# Fitting a nanobody to a PerC family regulator

A helical protein that mixes charged and hydrophobic side chains poses a chemical problem: a binder must cover nonpolar surface while compensating the polar groups it takes away from water. The target here is such a protein, a PerC family transcriptional regulator from Escherichia coli.

Target sequence: MSTQKRRLEAVEDLIALKLEVAGCWRRASARWLTVMGEADITDAQREWLLRRREYCMSQIMPPGKVNSEK

Starting nanobody: DVQLVESGGGLVNPGGSLRLSCAASGRTSRIPYMGWFRQAPGKEREFVVAIDRDGSTKDAVSLEGRFTISRDNAKNTVYLQINSLRPEDTAVYYCASLLGAGSSGAVNDFLYHYWGQGTLVTVSS

All structures and binding effects are computed rather than measured, and may be mistaken. Numbering runs sequentially along each chain, not by an antibody scheme. Target residues are labelled as such; all others belong to the nanobody, whose binding loops are CDR1, CDR2 and CDR3. Each step mutates the parent, the best design so far, and is compared with it. The first parent has no reliably predicted binding position.

## Step 1: p.Asp52Thr + p.Leu99Ala + p.Asn108Ile

Put simply, these mutations are predicted to leave the binder sticking about as before. Removing a CDR2 charge, shortening a CDR3 leucine and replacing a CDR3 amide with hydrocarbon still gives no dependable complex, so contacts cannot be compared. The parent stays.

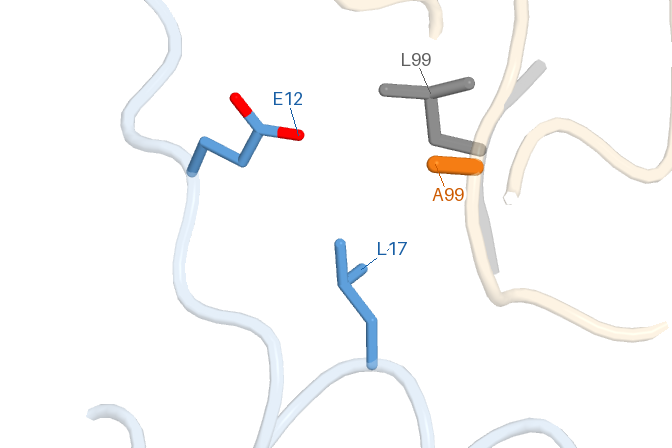
The p.Leu99Ala site with target Glu12 and Leu17; close-ups show old side chains gray, new ones orange and target residues blue. Dashes in these pictures mark polar contacts in a single prediction; the description keeps to bonds found in a majority of the models.

## Step 2: p.Arg27Gly + p.Leu111Tyr

Modelling this pair indicates impaired binding. CDR1 loses a positive charge and CDR3 gains an aromatic ring, but neither design has a settled placement that could explain the decline. Both mutations are dropped.

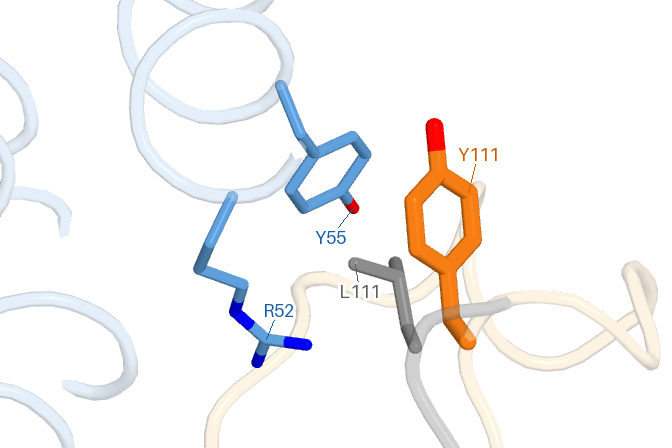
The p.Leu111Tyr site with target Arg52 and Tyr55.

## Step 3: p.Gly105Ser + p.His113Tyr

The predicted interface after these mutations is plausibly less stable. Both enlarge CDR3 residues, and serine restricts the backbone more than glycine does. With the binding geometry still uncertain, the cause is unknown. The parent stays.

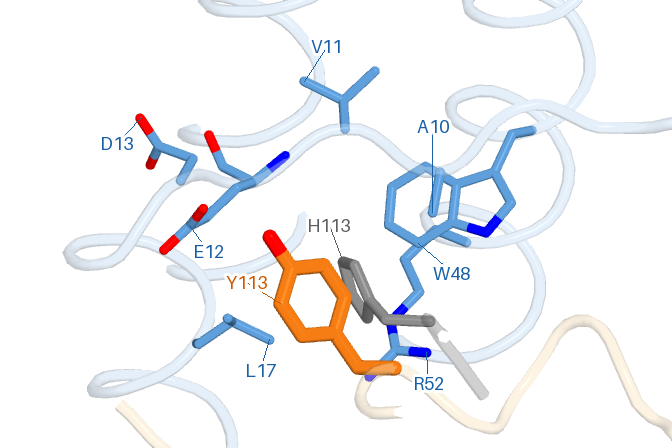
The p.His113Tyr site amid target residues including Ala10, Val11 and Trp48.

## Step 4: p.Gly102Asn + p.Phe110Val

This variant gains a great deal of predicted affinity, and a well-defined complex appears. In CDR3, Asn102 rests on target Trp25 and hydrogen-bonds to target Tyr55 and Gln59, with a backbone hydrogen bond to that tyrosine as well. Val110 lies against target Leu8 and Arg51 and makes a backbone hydrogen bond to target Trp48.

An amide offers hydrogen-bonding groups that glycine lacks, and compact valine may fit better than phenylalanine. This step cannot divide the credit. Both mutations enter the new parent.

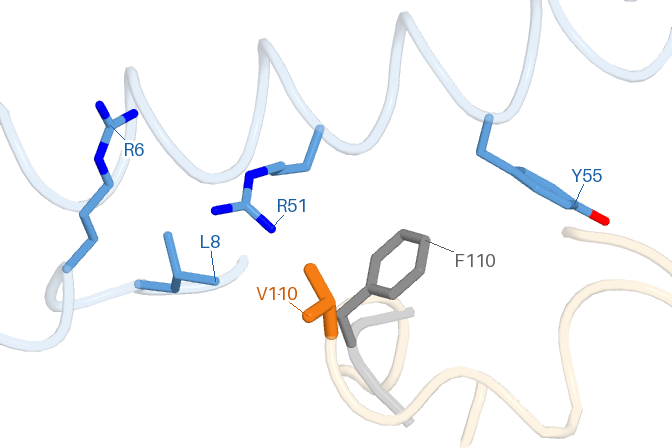
The p.Phe110Val site with target Arg6, Leu8, Arg51 and Tyr55.

## Step 5: p.Pro32Lys + p.Ser104Val

These mutations are expected to make the binder stick more tightly. Ser104 hydrogen-bonds to target Tyr55 and Gln59, whereas Val104 packs against the glutamine. In CDR1, Pro32 has no lasting contact, and Lys32 only grazes target Val21.

Elsewhere, Arg30 gains a salt bridge to target Glu12, although framework Asp1 brings a like charge near that glutamate. Removing proline may let CDR1 adjust, or valine packing may provide the benefit. Both mutations are carried forward.

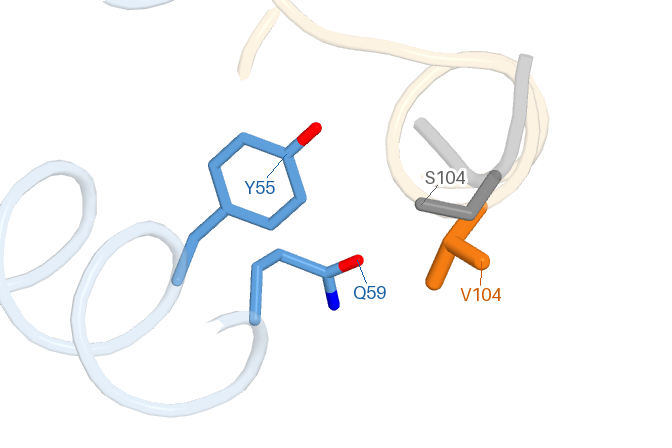
The p.Ser104Val site with target Tyr55 and Gln59.

## Step 6: p.Arg30Thr + p.Leu99Ile + p.Tyr114Phe

The computed result for this trio is severely impaired binding, with no dependable placement. In the parent, all three residues meet target Glu12: Arg30 through a salt bridge, Leu99 through packing, and Tyr114 through packing and a hydrogen bond. Losing both the charge and the hydroxyl probably deprives that carboxylate of partners, while isoleucine's branching may disturb packing. The parent stays.

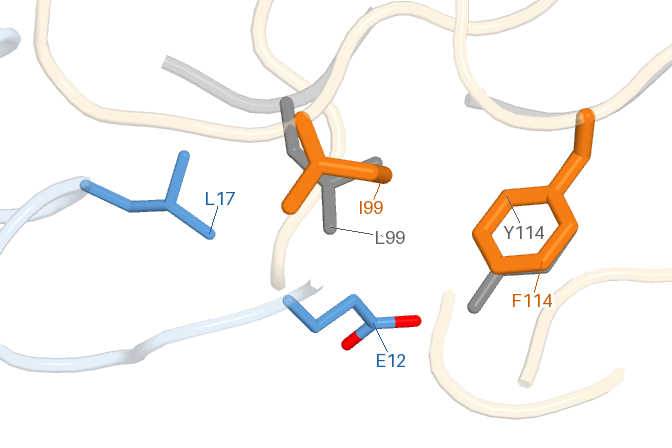
The p.Leu99Ile + p.Tyr114Phe sites, overlaid on the parent's pose, with target Glu12 and Leu17.

## Step 7: p.Lys32Arg + p.Asp109Glu

The modelled interface after this pair is plausibly far less stable, and its geometry becomes uncertain. Both mutations preserve charge, Lys32 merely brushes target Val21, and CDR3 Asp109 has no persistent target contact. The contacts therefore do not explain the loss. The variant is discarded.

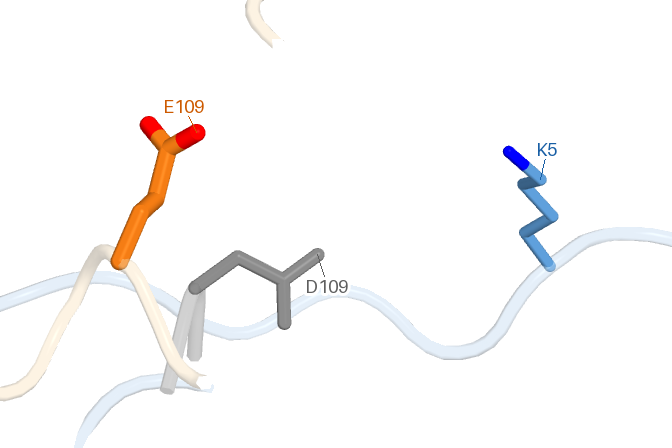
The p.Asp109Glu site with target Lys5.

## Step 8: p.Val104Ser + p.Val110Asp

This variant loses much of its predicted affinity. Ser104 exchanges packing on target Gln59 for a hydrogen bond. Asp110 keeps valine's contacts with target Leu8 and Trp48 and adds salt bridges to target Lys5 and Arg51.

Salt bridges need not repay the cost of stripping water from a carboxylate, particularly beside a leucine. That is a reasonable explanation here, although the loss of Val104 may contribute. Both valines stay.

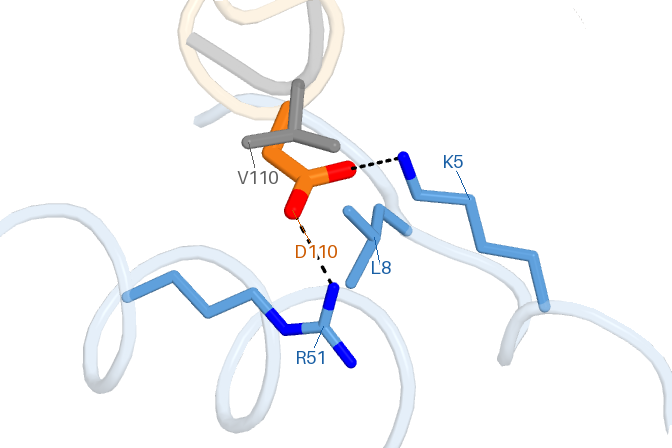
The p.Val110Asp site with target Lys5, Leu8 and Arg51.

## Step 9: p.Asn102Gly + p.Val104Ser

Put simply, these reversions are predicted to make the binder stick far less tightly. Gly102 only skims target Trp25, Tyr55 and Gln59, losing asparagine's hydrogen bonds, and Ser104 scarcely reaches target Gln59. Ala101 shifts its packing from target Tyr55 to target Glu20, Val21 and Trp25, while Leu111 stops packing on target Arg52. Together, Asn102 and Val104 appear to position the surrounding loop, and both are retained.

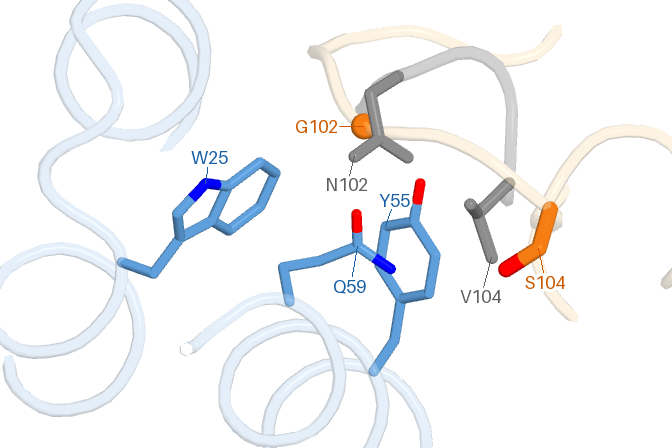
The p.Asn102Gly + p.Val104Ser sites with target Trp25, Tyr55 and Gln59.

## Step 10: p.Gly100Glu + p.Val104Ile

Modelling these mutations gives greatly impaired binding and no reliable complex. Gly100 lightly touches target Leu17, Glu20, Val21 and Arg52. A glutamate could crowd this space and repel target Glu20, while isoleucine adds bulk beside target Gln59. Neither is kept.

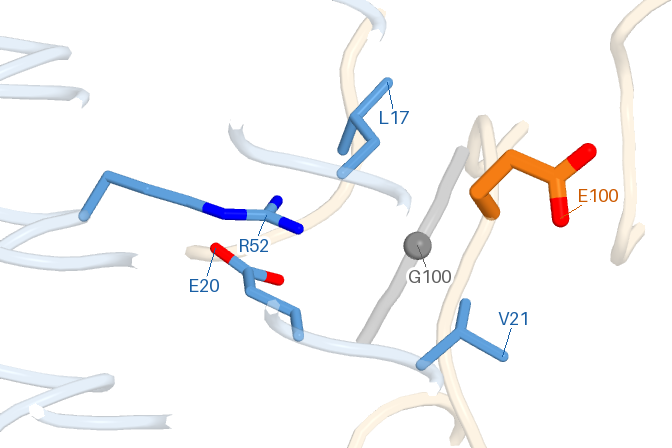
The p.Gly100Glu site with target Leu17, Glu20, Val21 and Arg52.

## Step 11: p.Arg30Gln + p.Val104Ala + p.Tyr112Arg

The interface after these mutations is predicted to be much less stable, with no clear binding position. Neutral glutamine cannot reproduce Arg30's salt bridge to target Glu12, and alanine offers target Gln59 less surface. Arginine adds charge where Tyr112 grazes target Ala10. Any of these could matter, and the parent stays.

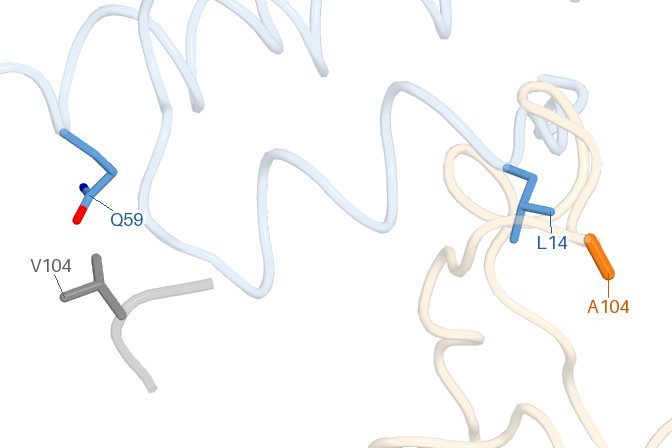
The p.Val104Ala site, overlaid on the parent's pose, with target Leu14 and Gln59.

## Step 12: p.Leu99Lys + p.Gly100Ala + p.Tyr114Ile

This variant suffers a large loss of computed affinity and has no settled placement. Lysine puts a charge where Leu99 packs against target Glu12 and Leu17. Alanine may crowd the space around Gly100, and isoleucine cannot supply Tyr114's hydrogen bond to target Glu12. Any attraction between lysine and that glutamate seems insufficient to compensate. All three are dropped.

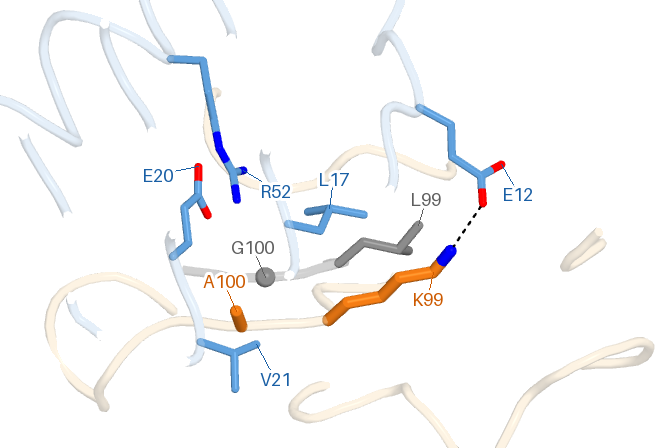
The p.Leu99Lys + p.Gly100Ala sites with target Glu12, Leu17, Glu20, Val21 and Arg52.

## Step 13: p.Val104Thr + p.Val110Phe

This pair is expected to make the binder stick less tightly. Threonine resembles valine in shape but is more polar, and hardly contacts target Gln59. Phe110 preserves the backbone hydrogen bond to target Trp48 but loses the packing on target Leu8, suggesting that fit matters more here than hydrophobic size. The parent stays.

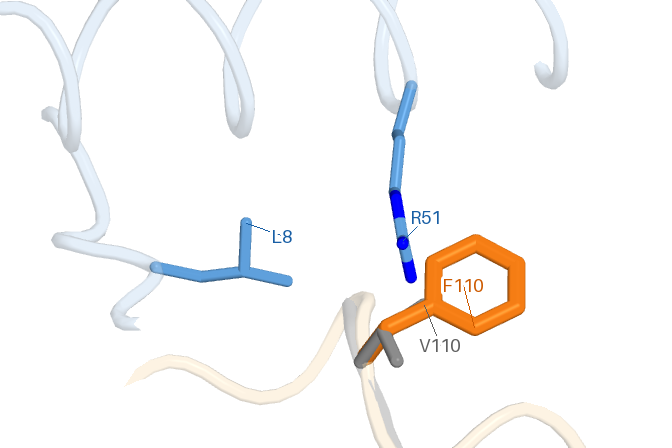
The p.Val110Phe site with target Leu8 and Arg51.

## Step 14: p.Leu99Thr + p.Leu111Glu

The prediction for these mutations is sharply impaired binding, without a defined complex. Leu99 covers target Glu12 and Leu17, Leu111 covers target Arg52 and Tyr55, and both make backbone hydrogen bonds to that arginine. Polar replacements probably weaken the packing that supports those bonds. Both leucines stay.

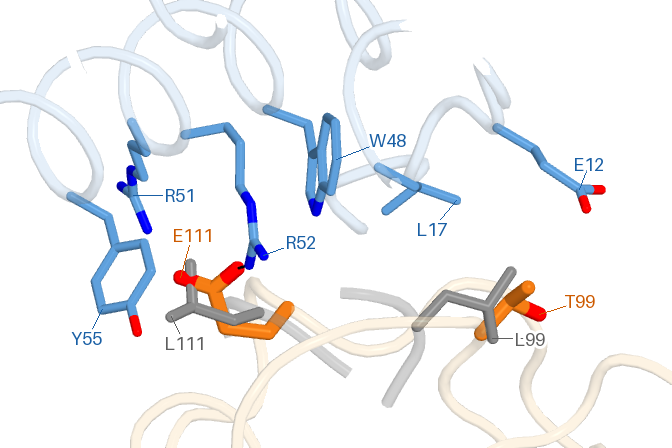
The p.Leu99Thr + p.Leu111Glu sites amid target residues including Leu17, Arg52 and Tyr55.

## Step 15: p.Val110Ser + p.Leu111Glu

The computed interface after this pair is plausibly far less stable, and the binder cannot be placed reliably. Adjacent hydrophobic residues that meet target Leu8, Arg52 and Tyr55 become polar. Glu111 again accompanies a large loss despite the nearby target arginine, although it is never tested alone. Neither mutation is kept.

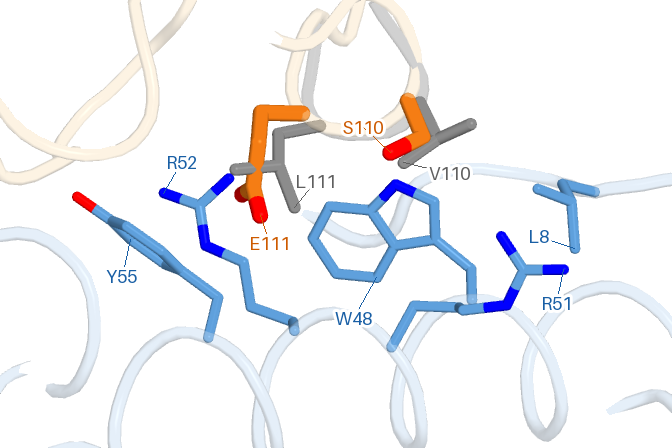
The p.Val110Ser + p.Leu111Glu sites, overlaid on the parent's pose, with target Leu8, Trp48, Arg51, Arg52 and Tyr55.

## Step 16: p.Leu111Phe + p.Tyr114Phe

This variant loses predicted affinity heavily and sits differently on the target. Phe111 keeps the backbone hydrogen bond to target Arg52 but packs on target Arg51 and Tyr55. Phe114, lacking a hydroxyl, leaves target Glu12 for target Leu17 and Val21. Hydrophobic character alone apparently cannot preserve the original arrangement. The parent stays.

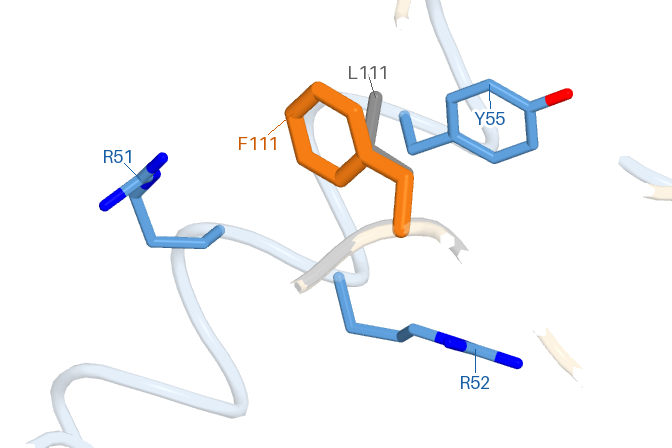
The p.Leu111Phe site, with the parent overlaid on the new pose, beside target Arg51, Arg52 and Tyr55.

## Step 17: p.Asn102Arg + p.Gly105Glu

Put simply, these mutations make the modelled binder stick far less tightly, with no trustworthy placement. Arginine is probably too long to reproduce Asn102's hydrogen bonds to target Tyr55 and Gln59. Glutamate adds bulk and charge where Gly105 brushes that tyrosine. Both are discarded.

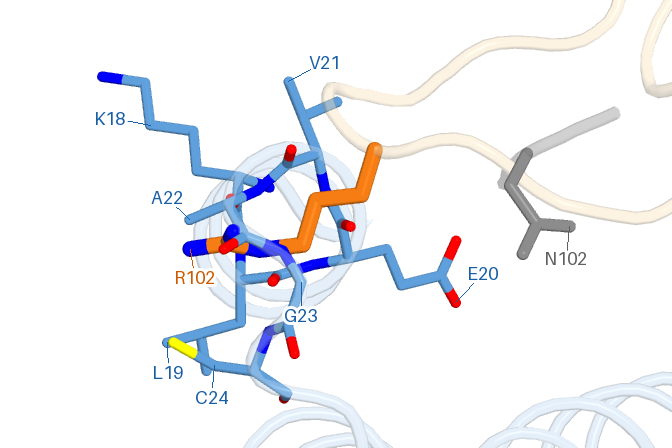
The p.Asn102Arg site, overlaid on the parent's pose, with target Lys18 through Cys24.

## Step 18: p.Val104Gln + p.His113Trp

Modelling this pair shows strongly impaired binding and an uncertain geometry. His113 packs against target Ala10 and Trp48 and hydrogen-bonds to the backbone of target Val11. The larger tryptophan may not fit there, while glutamine replaces valine's compact contact on target Gln59 with a flexible polar chain. The parent stays.

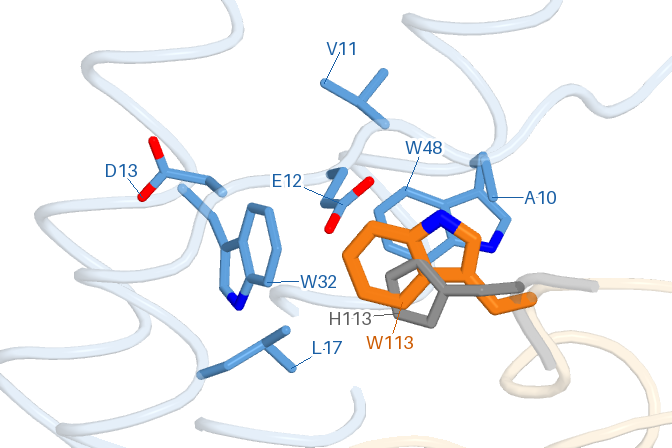
The p.His113Trp site amid target residues including Ala10, Val11 and Trp48.

## Step 19: p.Ile31Thr + p.Lys32Arg + p.Ser103Glu

The predicted interface after these mutations is plausibly more stable. Positions 31 in CDR1 and 103 in CDR3 have no lasting target contact before or after, and Arg32 grazes target Val21 just as lysine does. The contacts do not explain the gain.

Because Arg32 is tolerated here, p.Asp109Glu becomes the likelier cause of the loss in step 7, although the accompanying mutations prevent a firm conclusion. All three mutations are carried forward.

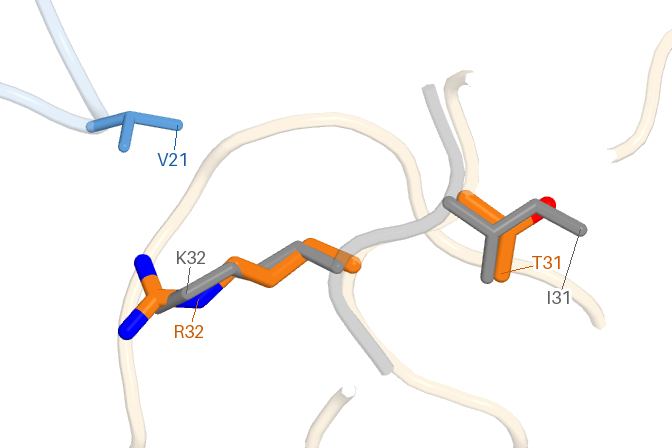
The p.Ile31Thr + p.Lys32Arg sites with target Val21.

## The resulting design

The step 19 variant is the best overall, with far better predicted binding than the start. It carries p.Ile31Thr + p.Pro32Arg + p.Gly102Asn + p.Ser103Glu + p.Ser104Val + p.Phe110Val, and its interface is modelled with confidence.

Final sequence: DVQLVESGGGLVNPGGSLRLSCAASGRTSRTRYMGWFRQAPGKEREFVVAIDRDGSTKDAVSLEGRFTISRDNAKNTVYLQINSLRPEDTAVYYCASLLGANEVGAVNDVLYHYWGQGTLVTVSS

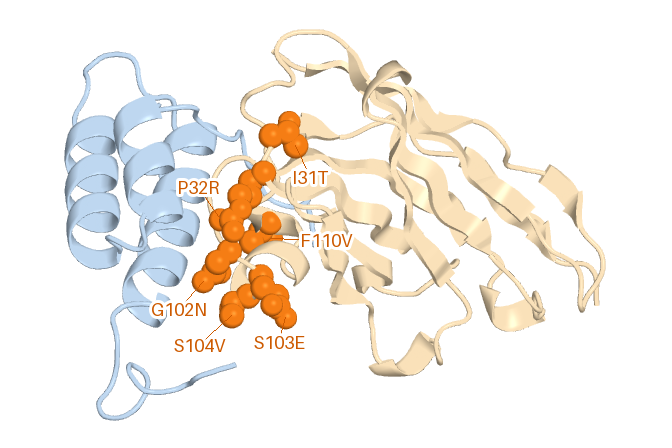
The final complex, with the target pale blue, the binder pale orange and side chains that differ from the start as orange spheres.

## What this target wants from a binder

The predictions favor an interface carried mainly by CDR3, with aliphatic side chains of modest size. Leu99 packs on target Glu12 and Leu17, Val104 on target Gln59, Val110 on target Leu8, and Leu111 on target Arg52 and Tyr55. Backbone hydrogen bonds join both leucines to target Arg52, Val110 to target Trp48, and Ala101 to target Glu20.

Around this packing, they favor well-placed polar groups: the Asn102 amide for target Tyr55 and Gln59, the His113 ring for the backbone of target Val11, and the Arg30 charge and Tyr114 hydroxyl for target Glu12.

They argue against charged or polar replacements at positions 99, 110 and 111, aromatic bulk at 110 and 111, and larger residues at 100, 105 and 113. A nearby opposite charge is not sufficient reason to give up hydrophobic packing. Since every step combines mutations, these preferences for individual positions remain inferences.